Target, a putative 3-mercaptopyruvate sulfurtransferase from Actinomycetes: MLDAAAAAEVARRGILLDARATERFEGRTEPIDAVAGHIPGARNAPLDEFTGADGRLLDKERLHAYFASKGVFDSAEVGAYCGSGITAARMALALRQIGVTPAVYVGSWSEWITDPDRPVATGAE

Starting nanobody (VHH): EVQLVESGGGQVETGGSLRLSCQASGSNLSRYVMAWFRQRPGKEREFVATISPDGGRTTYGSSVKGRFTISRDNAKSTVYLQMNSLKPEDTAVYYCYAFRGPLGSWGQGTQVTVSS

The site centred on a helical stretch of the target from Glu61 to Ser69, with Glu49 and Leu58 alongside. The small target residue Ala65 was surrounded by four binder aromatics: Phe37 and Phe47 of the framework, and Tyr97 and Phe99 of CDR3. Binder Arg45 formed a salt bridge with target Glu61, and binder Thr59 hydrogen-bonded to the backbone of target Ala68.

Numbering runs sequentially along each chain and follows no antibody scheme. All structures and binding effects here are model predictions, so experiments could tell a different story. Each variant was built on and compared with the best design so far, which I call the template.

Tyr97Lys with Gly104Ala, both in CDR3, made predicted affinity fall sharply. Binder Tyr97 had rested against target Arg62 and Ala65, while Gly104 only grazed Arg62. The variant could not be placed reliably on the target, so there were no new contacts to read. Trading an aromatic ring for a positive charge beside an arginine was a plausible cause, though the two swaps were not separated.

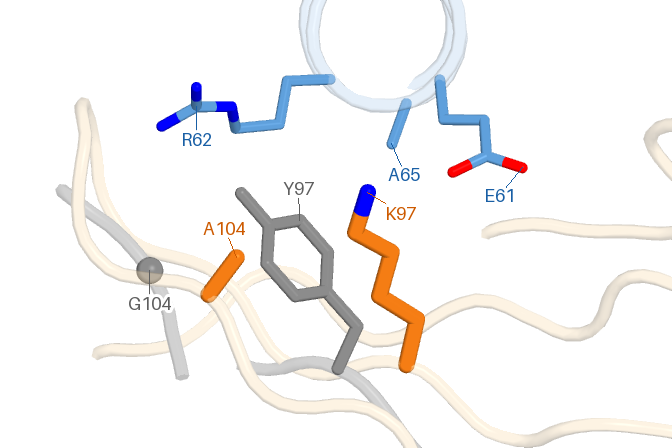
Tyr97Lys and Gly104Ala near target Glu61, Arg62 and Ala65, with old side chains in gray, new ones in orange and target residues in blue. These views use one predicted model apiece and draw its polar contacts as dashes; a bond that most other predictions lack is treated as absent in the text.

With Leu29Ile in CDR1 and Pro102Ala in CDR3, predicted affinity rose, and this variant became the template. Binder position 29 had no lasting target contact with either side chain. Ala102 kept the proline's contacts with target Glu49 and Leu58 and added a backbone-to-backbone hydrogen bond with Glu49, while binder Trp106 gained contact with target Glu61. Alanine has the backbone NH that proline lacks, which could explain the new bond, but the gain belonged to the pair.

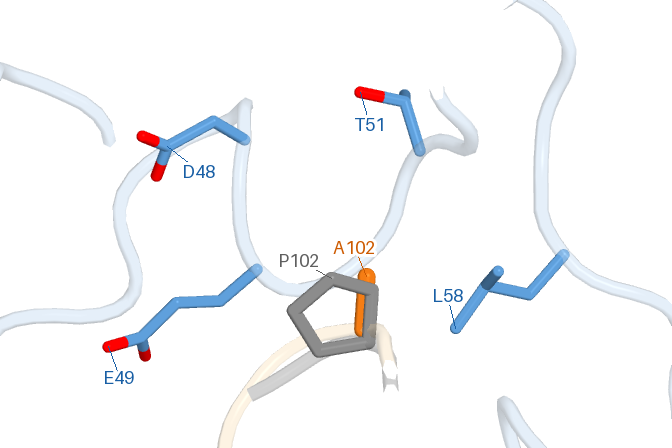
Pro102Ala beside target Asp48, Glu49, Thr51 and Leu58.

Val33Leu in CDR1 was predicted to destabilize the complex severely. The valine had touched target Ser69, whereas the leucine found no steady partner and the whole binder shifted. Binder Arg45 lost its salt bridge to target Glu61, and Ala102 lost its hydrogen bond to target Glu49. The longer side chain may not have fitted the original pose.

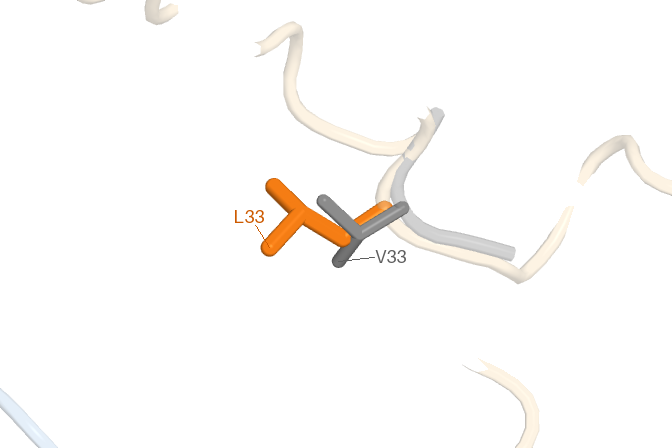
Val33Leu, with the old binder laid onto the new pose and no target residue near enough to draw.

Combining Tyr97Phe and Phe99Lys gave a far lower predicted affinity. In the template these two binder rings shared target Ala65, with Tyr97 also reaching Arg62 and Phe99 reaching Tyr66. No dependable binding mode emerged for the variant, and this result alone could not say which swap was responsible.

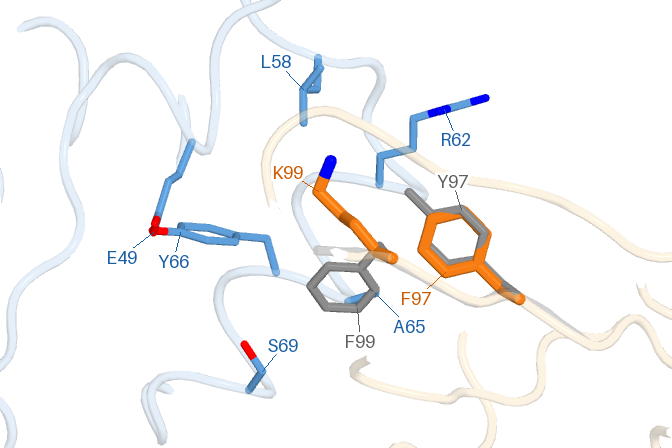
Tyr97Phe and Phe99Lys laid onto the template's pose, near target Arg62, Ala65, Tyr66 and Ser69.

Tyr97Phe on its own also lowered predicted affinity steeply. The ring still met target Arg62 but no longer Ala65. Binder Phe47 lost Ala65 too, and Ala102 lost both its hydrogen bond to target Glu49 and its contact with Leu58. Only a hydroxyl had been removed, and no hydrogen bond to the target had been seen for it, so my inference is that it helped seat the surrounding residues.

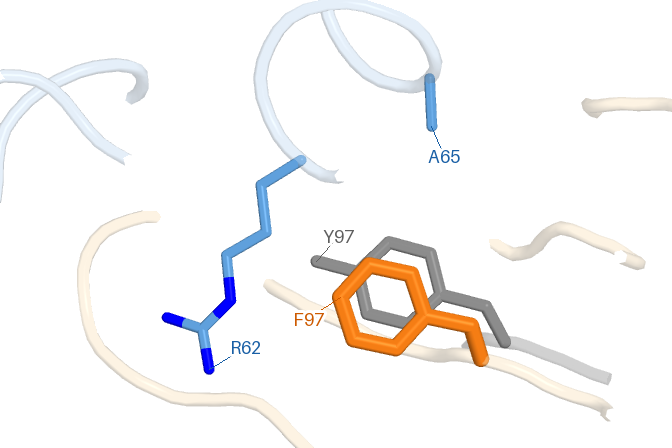
Tyr97Phe next to target Arg62 and Ala65.

For Phe99Val with Gly101Pro, predicted affinity was much lower. Binder Phe99 had lain against target Ala65 and Tyr66, and Gly101 had skimmed Glu49 and Tyr66. The variant's placement was too uncertain to interpret. Valine covers less surface than a ring and proline restricts a backbone that glycine leaves free, so either could have upset CDR3.

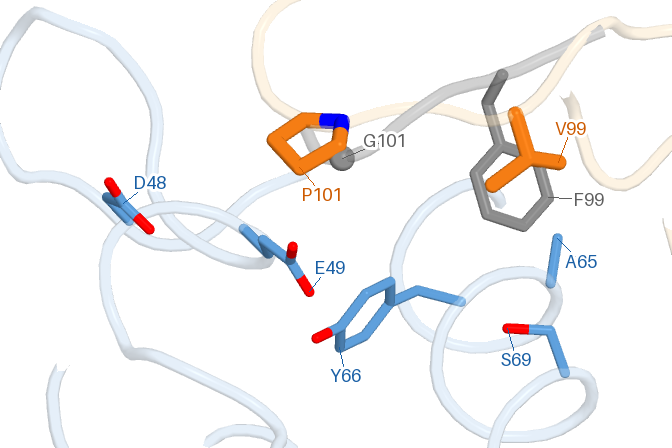
Phe99Val and Gly101Pro overlaid on the template's pose, with target Glu49, Ala65, Tyr66 and Ser69.

Ser52Ile in CDR2 was predicted to stabilize the complex, and it was carried forward. The serine had made no consistent target contact, but the isoleucine settled against target Ser69. Binder Arg57 also gained a hydrogen bond to the backbone of that serine. The larger, nonpolar side chain probably filled a gap and helped CDR2 sit against the helix.

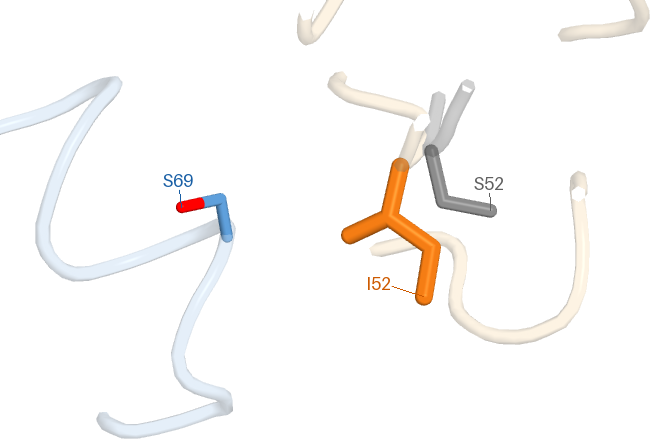
Ser52Ile beside target Ser69.

Val33Ser together with Thr58Ile raised predicted affinity, so both joined the template. Binder Ser33 only brushed target Ser69, where the valine had made fuller contact, and binder Phe99 now extended to Ser69. Position 58 in CDR2 had no stable target contact before or after. A smaller residue at 33 may have made room for the Phe99 ring, although an indirect effect of Ile58 could not be excluded.

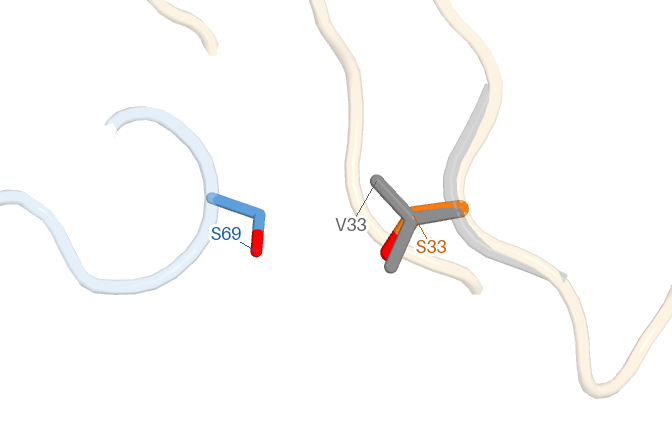
Val33Ser next to target Ser69.

Arg57Asp plus Phe99Tyr sent predicted affinity far down. Binder Arg57 had sat near the like-charged target Arg43, and Asp57 turned that into a salt bridge, but it gave up the hydrogen bond to target Ser69 and a contact with Lys70. Tyr99 kept the phenylalanine's contacts with target Ala65, Tyr66 and Ser69 and added a hydrogen bond to the Ala65 backbone. The lost arginine contacts or the cost of burying a hydroxyl may have outweighed the two new polar interactions.

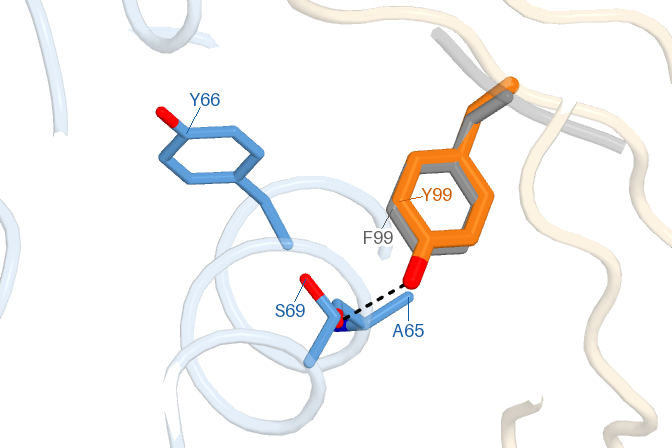
Phe99Tyr among target Ala65, Tyr66 and Ser69.

The variant carrying Tyr97Arg and Gly101Thr had a far lower predicted affinity. It replaced the ring that met target Arg62 and Ala65, along with the glycine lying lightly against Glu49, Leu58 and Tyr66, and it yielded no trustworthy pose. Repulsion from Arg62, loss of the tyrosine's fit and crowding at binder position 101 were all possible causes.

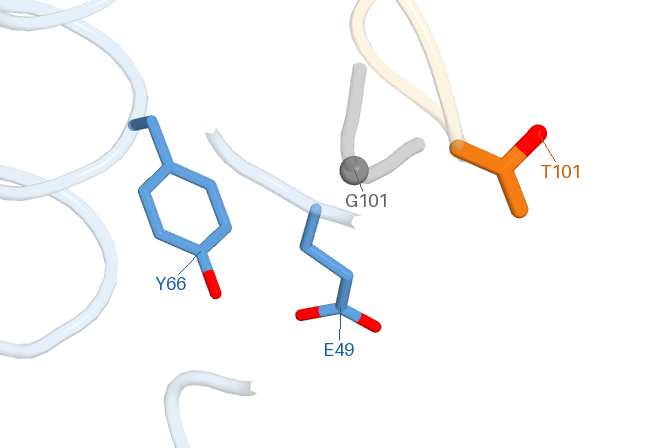
Gly101Thr placed on the template's pose, near target Glu49 and Tyr66.

Ser33His and Tyr97Gln were jointly predicted to destabilize the complex strongly. Binder His33 reached target Tyr66, in place of the serine's light touch on Ser69, while Gln97 made only glancing contact with Glu61, Arg62 and Ala65. The rest of the interface rearranged: binder Thr50 met target Ser69, Phe99 traded Ser69 for Arg62, and the Gly101 backbone hydrogen-bonded to Arg62. These additions apparently did not make up for the missing tyrosine and for binder Arg45 losing its salt bridge to target Glu61.

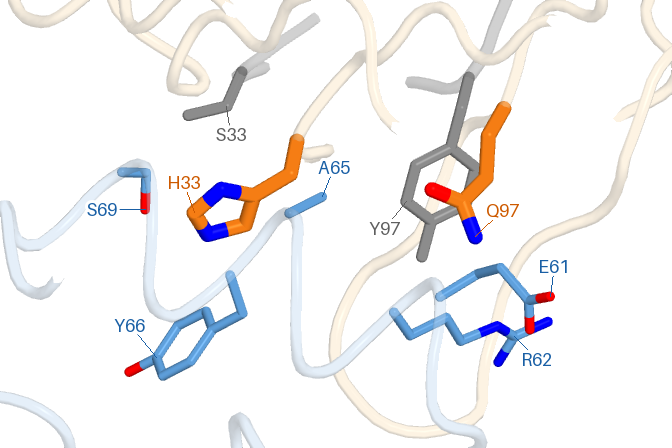
Ser33His and Tyr97Gln with target Glu61, Arg62, Ala65, Tyr66 and Ser69.

Thr50Asn in CDR2 left predicted affinity about the same, and the template kept its threonine. Both side chains leaned on target Ala68. Binder Thr59 picked up target Phe73 while binder Phe47 lost Ala65, which looked like a roughly even trade.

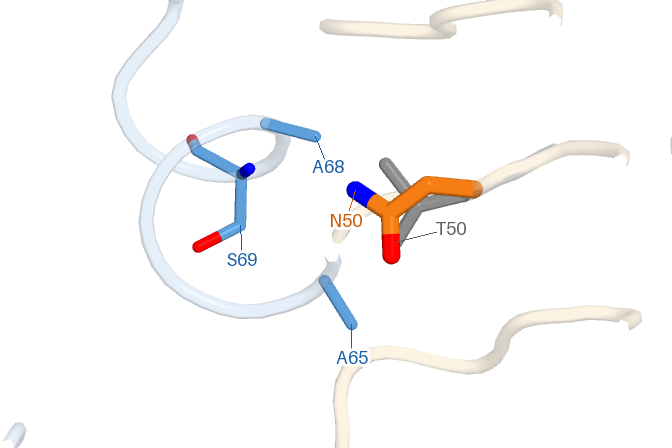
Thr50Asn near target Ala65, Ala68 and Ser69.

After Phe99Ile, predicted affinity fell a long way. The isoleucine held on to target Ala65 and Tyr66 but did not reach Ser69, and binder Ala102 came away from Glu49 and Leu58, hydrogen bond included. Binder Thr50 gained target Ser69 and the Gly104 backbone bonded to target Arg62. Hydrophobicity alone seemed insufficient at 99, where the flat ring may also have positioned the rest of CDR3.

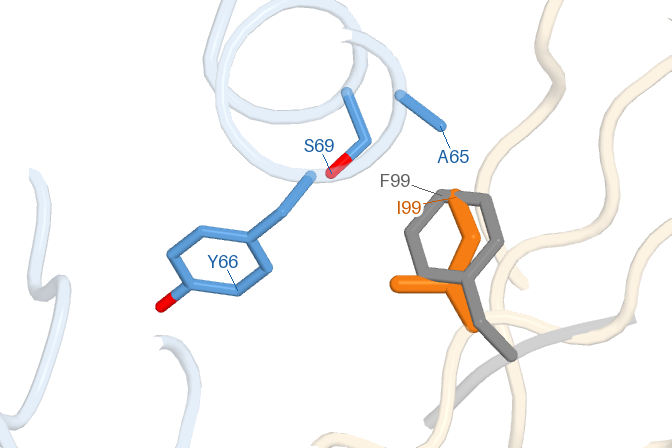
Phe99Ile beside target Ala65, Tyr66 and Ser69.

Pairing Ala35Tyr with Gly101His made predicted affinity much lower. Binder Ala35 had been just within reach of target Ala65, as Gly101 had been of Glu49, Leu58 and Tyr66. The modelled complex was too uncertain to show new contacts. Both swaps put a ring where there had been almost no side chain, so crowding was a reasonable guess.

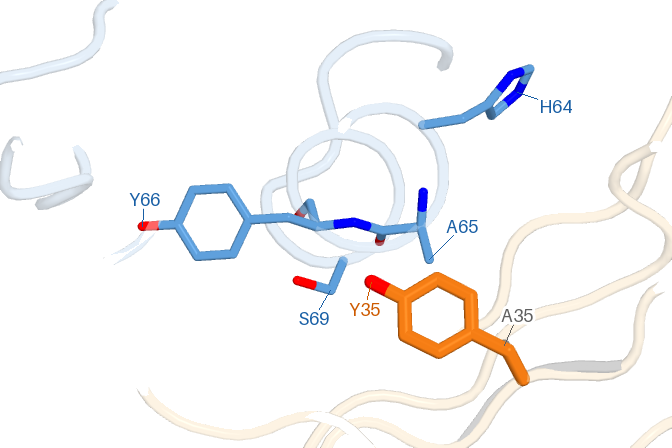
Ala35Tyr superimposed on the template's pose, with target His64, Ala65, Tyr66 and Ser69.

Arg57Tyr with Phe99Leu was predicted to destabilize the complex greatly. The swaps removed the arginine that engaged target Ser69 and Lys70 and the ring that spanned Ala65, Tyr66 and Ser69, and no reliable pose remained. Taking the positive charge away from target Arg43 did not rescue this pair.

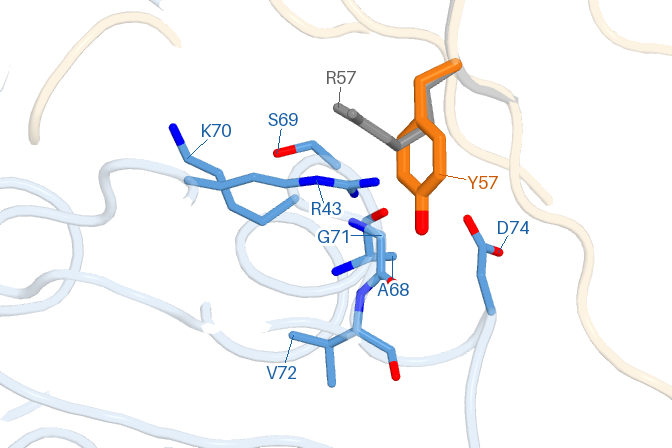
Arg57Tyr set on the template's pose, near target Arg43, Ala68, Ser69 and Lys70.

Ser33Tyr lowered predicted affinity, plainly but less drastically. The tyrosine made fuller contact with target Ser69 than the serine had, and binder Thr50 reached Ser69 as well. However, binder Ile52 lost Ser69 and Arg57 lost target Lys70. The large ring appeared to gain its contact at the expense of these CDR2 residues.

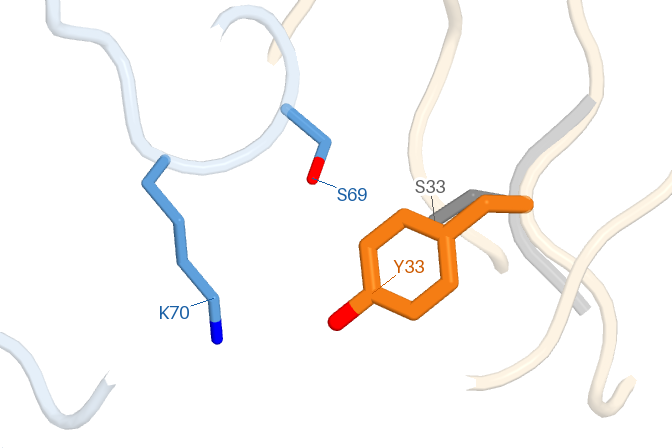
Ser33Tyr beside target Ser69 and Lys70.

With Tyr97Glu, predicted affinity was far lower. The glutamate formed a salt bridge with target Arg62 in place of the tyrosine's packing against Arg62 and Ala65, and binder Glu44 formed another with target Lys60. Meanwhile binder Arg45 lost its bridge to target Glu61, and Ala102 no longer nestled against Glu49. Matching the neighbouring charge was evidently no substitute for the tyrosine's fit.

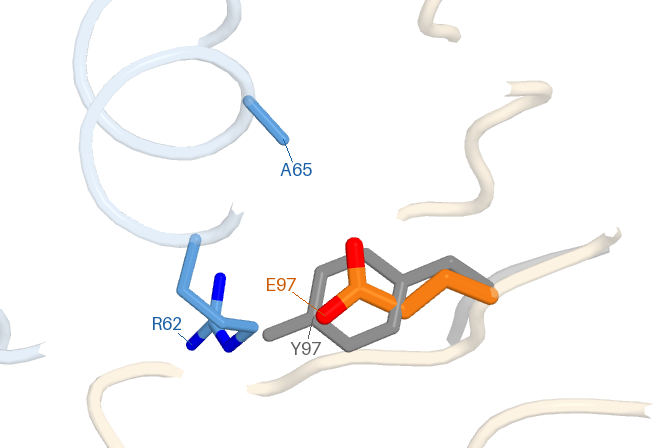
Tyr97Glu next to target Arg62 and Ala65.

Phe99Val alone caused a large fall in predicted affinity. Without the ring over target Ala65, Tyr66 and Ser69, the binder could not be placed with any certainty. This swap was therefore damaging even without the Gly101Pro that had accompanied it in an earlier template.

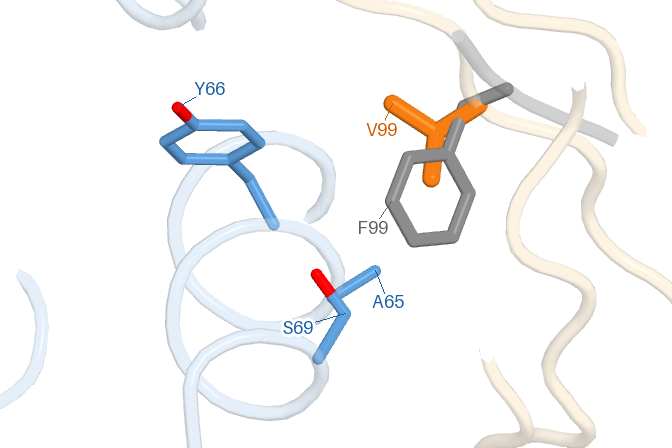
Phe99Val with target Ala65, Tyr66 and Ser69.

The best design overall carried Leu29Ile, Val33Ser, Ser52Ile, Thr58Ile and Pro102Ala. Its predicted affinity was far higher than that of the starting nanobody, and its interface was modelled with confidence.

Final sequence: EVQLVESGGGQVETGGSLRLSCQASGSNISRYSMAWFRQRPGKEREFVATIIPDGGRITYGSSVKGRFTISRDNAKSTVYLQMNSLKPEDTAVYYCYAFRGALGSWGQGTQVTVSS

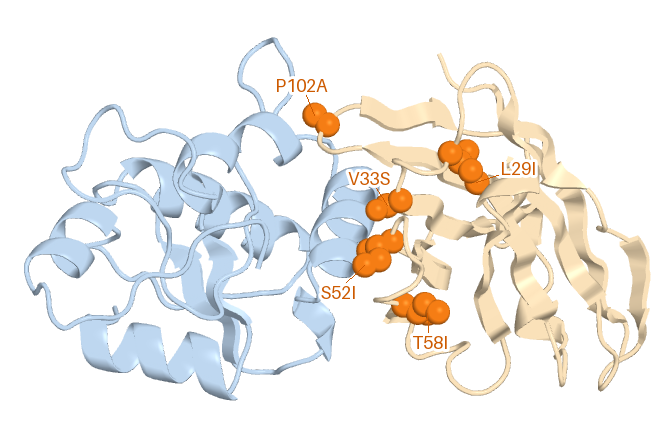
The whole final complex, with the target in pale blue, the binder in pale orange and the side chains that differ from the start as orange spheres.

For this target, the predictions favored an aromatic cradle around target Ala65, made of binder Phe37, Phe47, Tyr97 and Phe99. Every variant that changed Tyr97 or Phe99 fared far worse, even the conservative Tyr97Phe. Phe37 and Phe47 were never swapped, so their role was inferred from contacts alone. The same held for binder Arg45 and Trp106 against target Glu61, and Thr59 against target Ala68.

Around that core, the predictions favored a branched hydrophobic residue at binder position 52, where isoleucine met target Ser69. The best design also had alanine at 102 bonding to the backbone of target Glu49 and a small serine at 33, though each arrived with a second swap. Binder Arg57 supplied contacts to target Ser69 and Lys70 despite the nearby Arg43, and position 50 accepted threonine or asparagine.

The predictions argued against bulk at binder position 33 and, on the weaker evidence of paired swaps, against enlarging Ala35 or Gly101. They also disfavored giving up established packing for a new salt bridge, since both variants that made that trade had far lower predicted affinity.